# Editing a nanobody against a Shimazuella DUF1811 protein

The target is a DUF1811 family protein from Shimazuella, or possibly one domain of it.

Target sequence: MKRYSQMTPEELTSSIKELEKELIEAKKNKLESNAAILKQKINLAKAYLIDPQTIQLELKYEIEGESGLFQVEYLNGIYAWGTFNGKIEKEAFPLSLLKPIDEN

Starting nanobody, numbered sequentially along the chain: QVQLQESGGGLVQAGGSLRLSCAASGSISSIRVTGWYRQAPGKEREFVATILSSGNTIYADSVKGRFTISRDNAKNTVYLQMNSLKPEDTAVYYCAVNTESPFFLADEMDYWGQGTQVTVSS

Predicted complex (target, then binder):
């Protein structure tokens, strides 16, 4: 299997579409572990599609599947590094998990 | 730099139990995810179980209810308790960690143990 880091944007987009179809089928069949694996593959592939320049340093983002706010301090590859919920320890999250805060 | 050492494999009769251990050393404060994976001869490596830094656990559907992953932070060790073992559980079991992200996909794990053989006789 070709690594997502080696795929073109077209290959990544096609892979994501196939994975999303598989995720629907796994949920339909109540295969929780397969669904969790597929969701991780989708989030990884999406992280390679995201333009890092759209992520603003020192802003706070919501993290998919977590509660609280993550303040981005720097980027490294497909990861945003920062502090979560006022903690001192730095953590990393893939760019695909960062959700802009809706101010409307 | 993380080093992982598996132990606890061996030969056991069907219906029996084993407990695998994965002792971590080195830069262990960076570990986000620890998982167990297995590979039987002629088969692809498959996910078995994972424990996240939050303590949440995820199990492969084939082992759910029989296997339990747990963590002892004082010993920097993750365990896999395997009960009601079946011949199809025969494989080399690997532990692995991800220090950069919450991904537990095998291809995303950045440090691997050497593996420990589990053989379940019928």
């Amino acid at each position: 299997m070709k690594r997502y880091s080696q795929m073109t944007p077209e290959e990544l987009t096609s892979s994501i579409k196939e994975l999303e179809k598989e995720l629907i089928e796994a949920k339909k069949n109540k295969l929780e572990s397969n669904a969790a694996i597929l969701k991780q593959k989708i989030n990884l592939a999406k992280a390679y599609l995201i333009d890092p320049q759209t992520i603003q340093l020192e802003l706070k983002y919501e993290i998919e599947g977590e509660s609280g706010l993550f303040q981005v301090e720097y980027l490294n590859g497909i990861y945003a590094w920062g502090t979560f919920n006022g903690k001192i320890e730095k953590e990393a999250f893939p760019l695909s998990l960062l959700k802009p805060i809706d101010e409307n | 730099q993380v080093q992982l050492q598996e132990s606890g494999g061996g030969l056991v009769q069907a219906g029996g139990s084993l407990r695998l251990s994965c002792a971590a050393s080195g830069s262990i404060s960076s570990i986000r995810v620890t998982g167990w994976y297995r590979q039987a001869p002629g088969k692809e490596r498959e996910f078995v179980a994972t424990i996240l830094s939050s303590g949440n656990t995820i199990y492969a559907d084939s082992v759910k209810g029989r296997f339990t992953i747990s963590r002892d932070n004082a010993k920097n060790t993750v365990y896999l308790q395997m009960n009601s073992l079946k011949p199809e559980d025969t494989a080399v079991y690997y532990c692995a960690v991800n220090t950069e992200s919450p991904f537990f996909l095998a291809d995303e794990m950045d440090y691997w143990g050497q593996g420990t053989q589990v053989t379940v006789s019928s």

All structures and binding effects here are computed predictions, not measurements.

## F104K and L105I

In the binder's CDR3, F104 lies against target A36, I37 and Q40, with a backbone hydrogen bond to Q40, while L105 touches target Q40 and K41. Do F104K and L105I together help or hurt binding?

They are predicted to hurt badly, so the starting design remains the reference, the best design so far. The mutant has no reliable placement on the target. A charged lysine probably suits the nonpolar A36 and I37 poorly, though isoleucine's different branching may also matter.

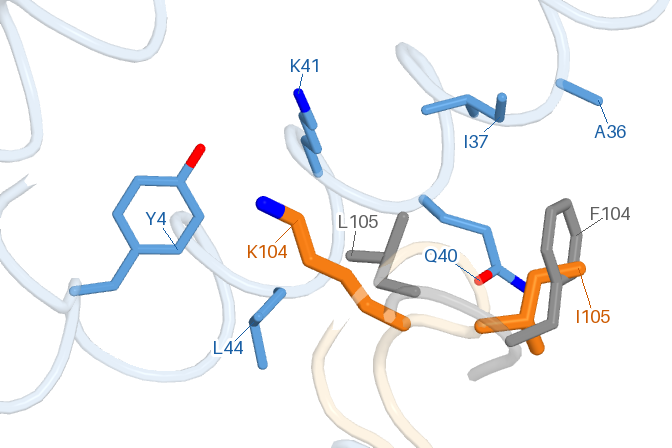
L105I and F104K laid onto the reference's pose near target A36, I37, Q40 and K41, with old side chains gray, new ones orange and target residues blue. Each close-up shows one of several predicted models, with close polar atoms joined by dashes; the description keeps to bonds found in a majority of the models.

## P102R

Binder P102, in CDR3, rests on target P94 and hydrogen-bonds through its backbone to target Q40. Is P102R an improvement?

No; predicted binding is neither better nor worse, and the reference stands. Arginine keeps the backbone bond, contacts target F93 instead of P94 and forms a salt bridge with target E66. Meanwhile binder F103 loses touch with target N43, so gains and losses may cancel.

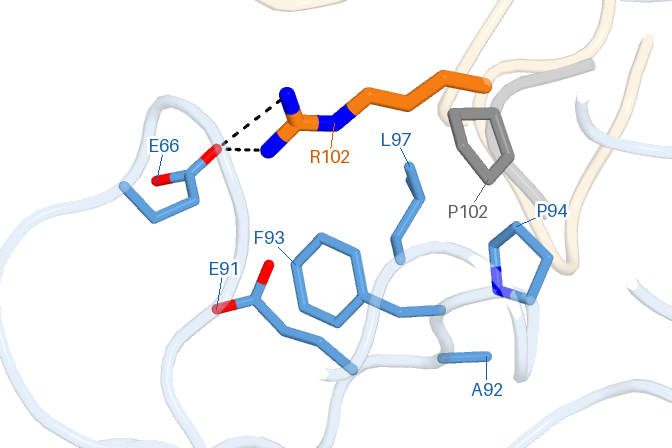
P102R with target E66, F93 and P94.

## S101F and F103M

Binder S101 sits against target Y79, and the ring of binder F103 meets target Q40, N43, L44 and P94. Following S101F and F103M, how does this CDR3 mutant compare with the reference?

It is predicted to bind worse, and its position is uncertain. Phenylalanine may crowd the serine's site, or flexible methionine may fill the ring's place poorly; the pair cannot tell us which.

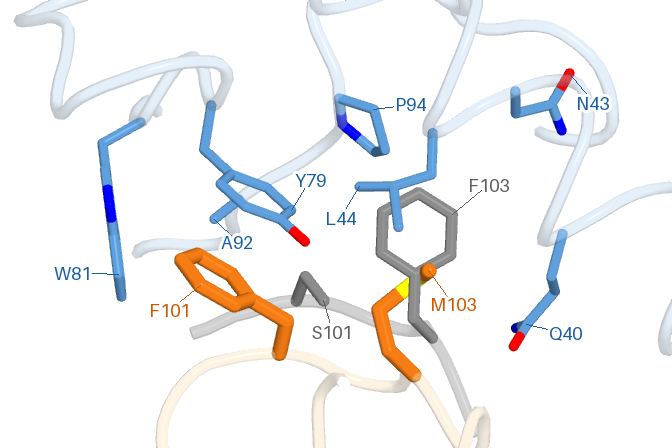
F103M and S101F with target Q40, N43, L44, Y79 and P94.

## F103Y

This edit adds only a hydroxyl to the binder ring that touches target Q40, N43, L44 and P94. With F103Y, does the binder hold on any differently?

Yes, its predicted hold weakens, and no dependable pose emerges. The site may lack room for the hydroxyl, or a partner to repay the cost of taking it out of water.

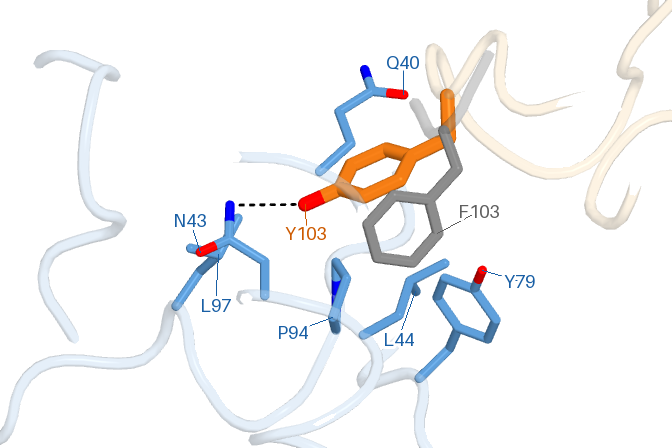
F103Y with target Q40, N43, L44 and P94.

## L105N and D107N

In CDR3, binder L105 leans on target Q40 and K41, whereas binder D107 has no lasting target contact. Does the L105N and D107N mutant retain, exceed or fall short of the reference's binding?

It falls far short in the prediction, with no clear binding geometry. Leucine can cover the hydrocarbon stems of glutamine and lysine, which polar asparagine would probably do less well. Removing the charge at 107 could also contribute.

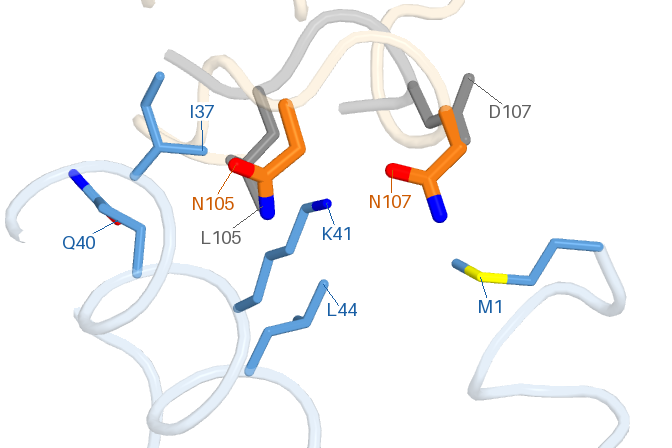
L105N and D107N with target I37, Q40, K41 and L44.

## S101G and F103Y

S101G removes the binder side chain beside target Y79, while F103Y again alters the ring against target Q40, N43, L44 and P94. Is binding impaired?

Yes, it is predicted to be impaired, and the pose is unresolved. F103Y already does harm alone, so glycine evidently offers no rescue, but its own cost is unknown.

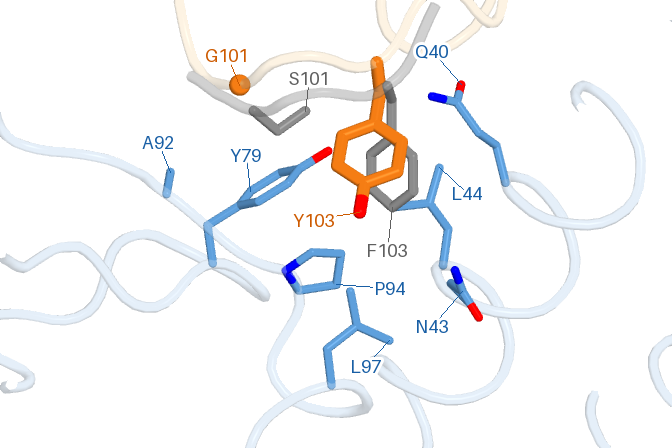
F103Y and S101G with target Q40, N43, L44, Y79 and P94.

## S101W

Here the small binder serine against target Y79 becomes tryptophan. Does S101W help or hurt?

It hurts predicted binding severely, leaving no trustworthy pose. An aromatic neighbor can invite ring stacking, but only where there is room. This lone edit suggests that position 101 cannot house so large a side chain.

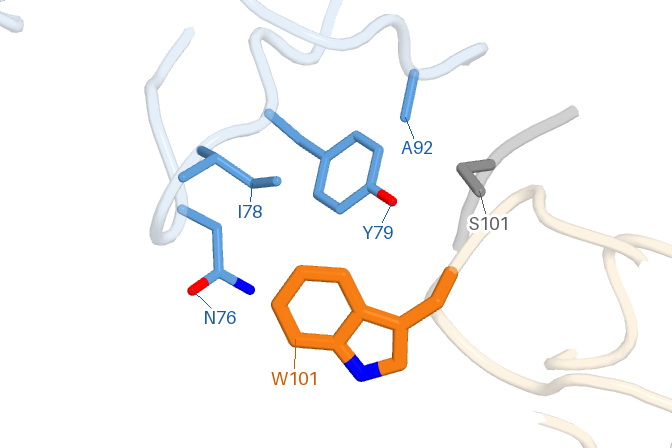
S101W with target N76, I78, Y79 and A92.

## R32K and F104S

Binder R32, in CDR1, only grazes target E91 and A92. Binder F104 covers target A36, I37 and Q40 and makes a backbone bond to Q40. Do R32K and F104S improve binding?

No, the prediction is a large regression, without a settled pose. Lysine preserves the positive charge, whereas serine gives up a broad nonpolar surface. F104S is thus the likelier cause, although it is not tested alone.

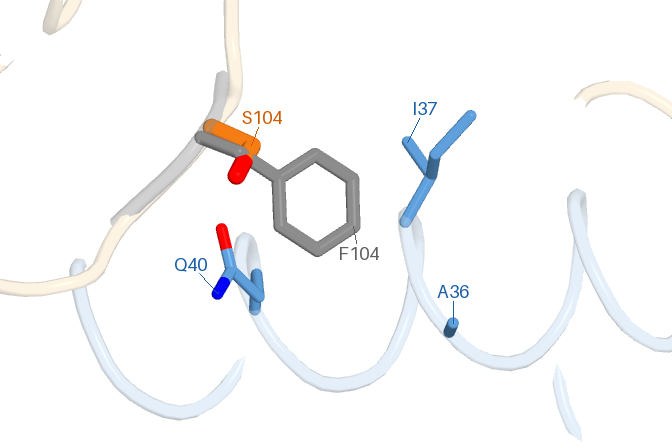
F104S laid onto the reference's pose beside target A36, I37 and Q40.

## P102Y and F103L

Binder P102 contacts target P94 and bonds through its backbone to target Q40; binder F103 touches both, along with target N43 and L44. After P102Y and F103L, how does binding compare with the reference?

It is predicted to be much worse, and the mutant cannot be placed reliably. Since position 102 accepts a long arginine, losing the ring at 103 is a plausible cause, but a rigid tyrosine may bring problems of its own.

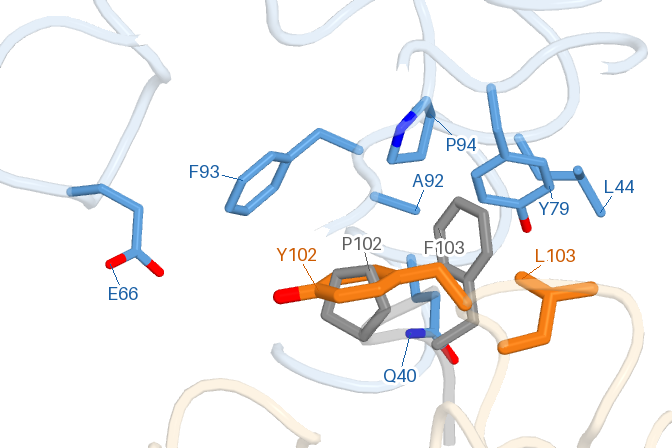
F103L and P102Y with target Q40, L44, Y79, F93 and P94.

## E100N and P102I

In CDR3, binder E100 brushes target Y79 and A92, and binder P102 has its target P94 contact and backbone bond to Q40. With E100N and P102I, does the binder hold on any differently?

Not really; the predicted hold is about the same, and neither edit is kept. Asparagine makes no steady contact. Isoleucine preserves the backbone bond and nestles against target F93, P94 and L97. As with arginine, new contacts bring no net gain, suggesting that the backbone matters more at 102 than the proline ring.

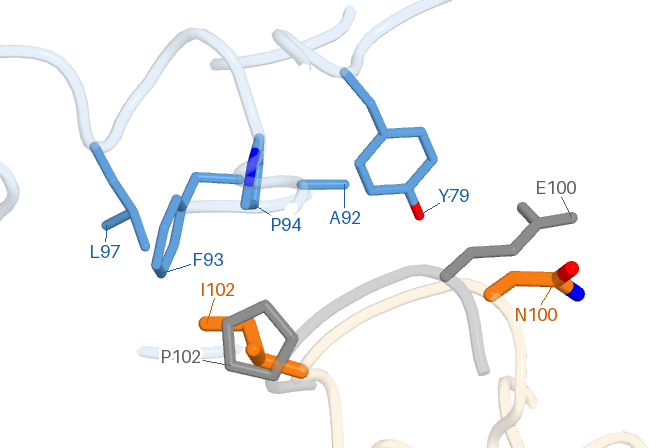
P102I and E100N with target Y79, A92, F93, P94 and L97.

## F104L

Leucine replaces the binder ring lying on target A36, I37 and Q40, at a position whose backbone also bonds to Q40. Does F104L retain, exceed or fall short of the reference's binding?

Its predicted binding falls far short, and no convincing pose remains. Being nonpolar is apparently not enough. This stretch of target helix seems to need a broad, flat ring, which also fits the losses in the lysine and serine mutants.

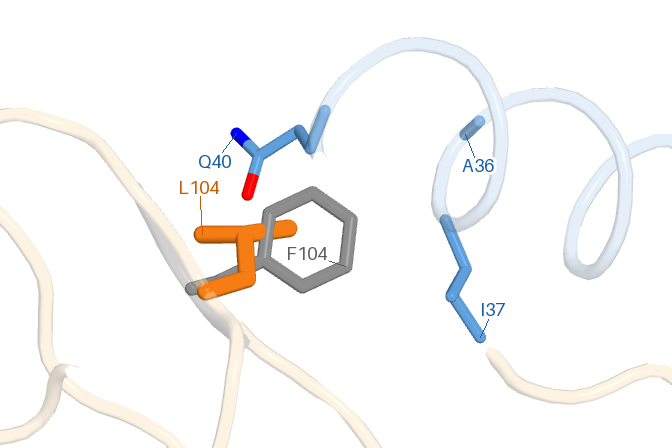
F104L laid onto the reference's pose beside target A36, I37 and Q40.

## R32Y and S101F

Binder R32 lightly touches target E91 and A92, and binder S101 abuts target Y79. Is binding impaired by R32Y and S101F?

Yes, heavily, according to the prediction, which leaves the pose undefined. Bulk at 101 is a suspect, given the tryptophan result. Tyrosine also removes a positive charge near the target's acidic E91, so both edits may contribute.

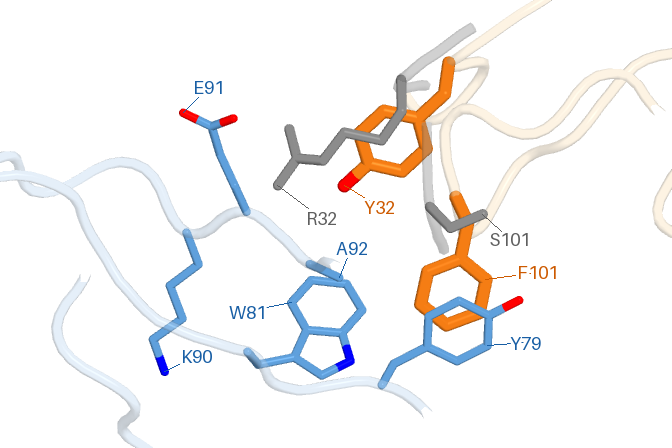
R32Y and S101F with target Y79, W81, E91 and A92.

## L105R and E108D

In CDR3, binder L105 contacts target Q40 and K41, and binder E108 lies against target L44. Do L105R and E108D help or hurt?

They are predicted to hurt greatly, with no firm placement on the target. Arginine could be repelled by target K41, and the shorter aspartate might not reach L44. Their separate effects are unknown.

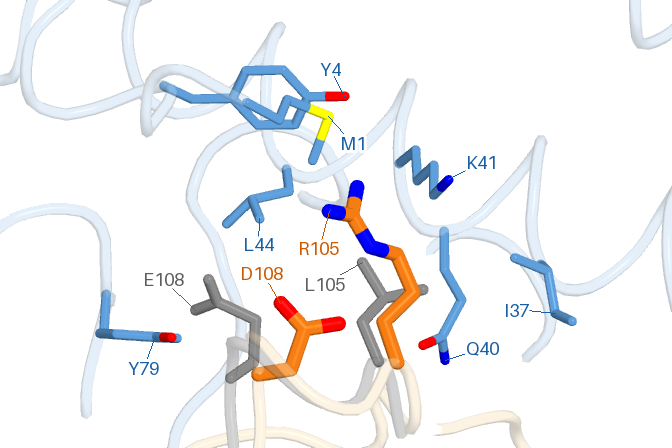
L105R and E108D laid onto the reference's pose near target Q40, K41 and L44.

## S101T

Threonine keeps the hydroxyl of the binder serine next to target Y79 and adds a methyl group. Is S101T an improvement?

No, it is a predicted regression, though milder than with tryptophan, and the pose is uncertain. Even a small branch seems to crowd this site or disturb the loop's shape.

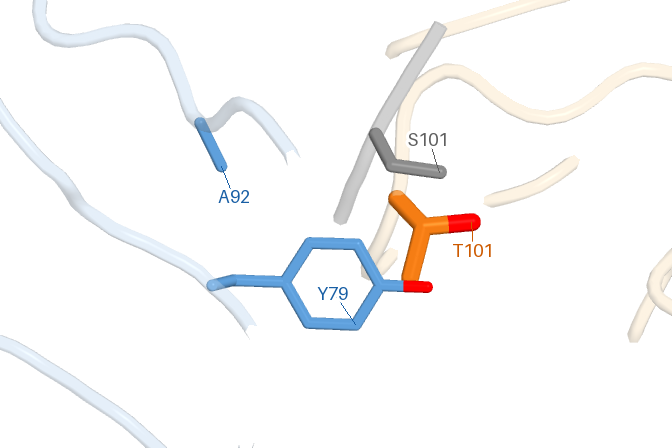
S101T with target Y79 and A92.

## Y59T

Binder Y59, in CDR2, makes only glancing contact with target S33. Following Y59T, how does the binder compare with the reference?

It is predicted to bind better, and this mutant becomes the reference. Threonine still only skims S33, and the new contacts come from its neighbors. Binder I58 now rests on target S33, while framework residue D61 hydrogen-bonds to the backbone of target E32 and, through its own backbone, to S33. Removing the bulky ring may let this part of the binder settle closer to the start of the target helix.

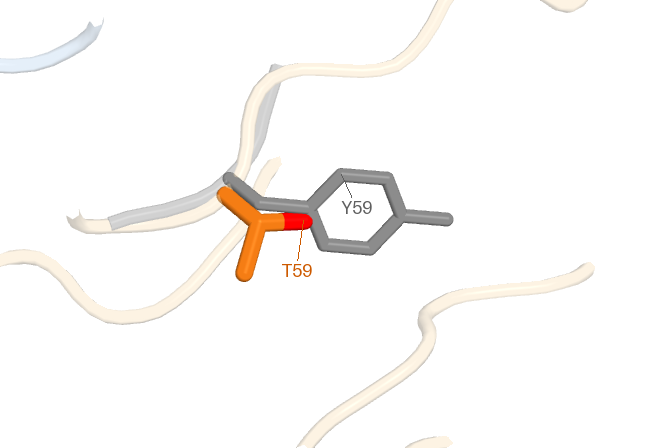
Y59T, with no target residue close enough to be drawn.

## I58S and S101L

With Y59T in place, binder I58 in CDR2 touches target S33, and binder S101 still meets target Y79. With I58S and S101L, does the binder hold on any differently?

Yes, it is predicted to lose much of its hold, and it has no dependable pose. Leucine fits the pattern of larger residues faring poorly at 101, while serine at 58 may also give up the recently gained contact.

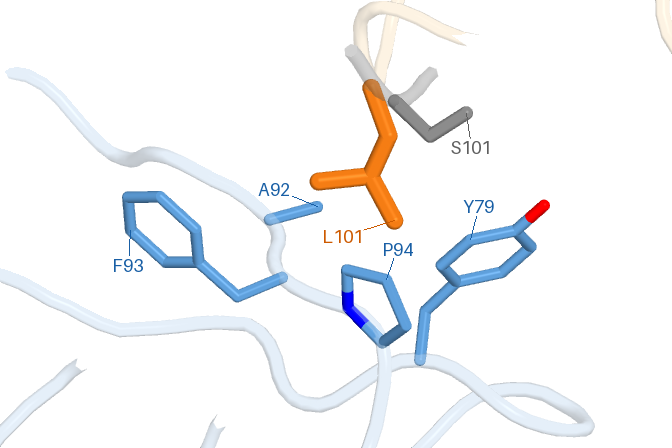
S101L laid onto the reference's pose near target Y79, A92, F93 and P94.

## F103H and E108T

In the current reference, binder F103 touches target Y79 as well as Q40, N43, L44 and P94, and binder E108 also contacts L44. Does the F103H and E108T mutant retain, exceed or fall short of the reference's binding?

It is predicted to fall far short, with its placement unresolved. Histidine is smaller and more polar than phenylalanine, and threonine is shorter than glutamate. Either could spoil the fit around target L44.

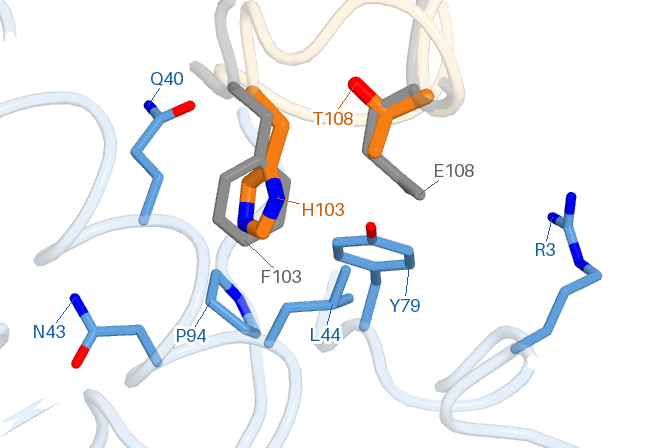
F103H and E108T with target Q40, N43, L44, Y79 and P94.

## L52F and E108Q

Binder L52, in CDR2, has no persistent target contact, while binder E108 lies along target L44. Is binding impaired by L52F and E108Q?

Not at all; predicted binding is enhanced, and both edits join Y59T in the new reference. F52 makes no steady target contact either, and Q108 still touches L44, so these contacts do not explain the gain. Glutamine keeps glutamate's length without its charge, which may suit a nonpolar neighbor, and phenylalanine might help support the binder's loops. Neither can be credited alone.

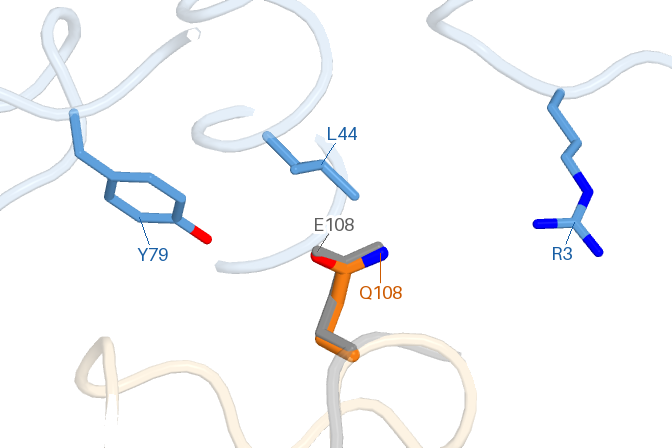
E108Q with target R3, L44 and Y79.

## The resulting design

The best design carries L52F, Y59T and E108Q. It is predicted to bind far better than the starting nanobody, and its modelled interface is moderately confident.

Final sequence: QVQLQESGGGLVQAGGSLRLSCAASGSISSIRVTGWYRQAPGKEREFVATIFSSGNTITADSVKGRFTISRDNAKNTVYLQMNSLKPEDTAVYYCAVNTESPFFLADQMDYWGQGTQVTVSS

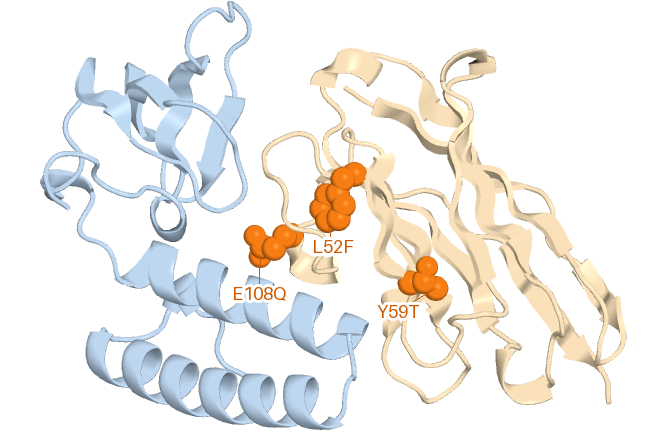
The whole final complex, with the target pale blue, the binder pale orange and the side chains that differ from the start as orange spheres.

## What does this target want from a binder?

The predictions favor a CDR3 that fits closely around target Q40, with backbone hydrogen bonds to it from binder positions 102, 104 and 105. They favor phenylalanine at 103, between target L44, Y79 and P94, and at 104, over target A36 and I37. Even the conservative F103Y and F104L weaken predicted binding. Leucine at 105, against target I37, Q40 and K41, also looks worth keeping, though its replacements are only tested in pairs.

Binder position 101 favors a small, unbranched serine beside target Y79, while 102 accepts arginine or, alongside E100N, isoleucine without gain. At 108, a long, neutral glutamine is favored when paired with F52.

Outside CDR3, the predictions favor threonine over tyrosine at binder position 59, with I58 and D61 engaging the region around target S33. In the final model, binder F47 rests on target I37, binder K64 forms a salt bridge with target E32, and binder R32 forms one with target E91 and bonds to the backbone of A92.

The changes to avoid, on these predictions, are added bulk at 101, replacement of either phenylalanine at 103 and 104, and, more tentatively, polar or positive side chains at 105 and shorter ones at 108.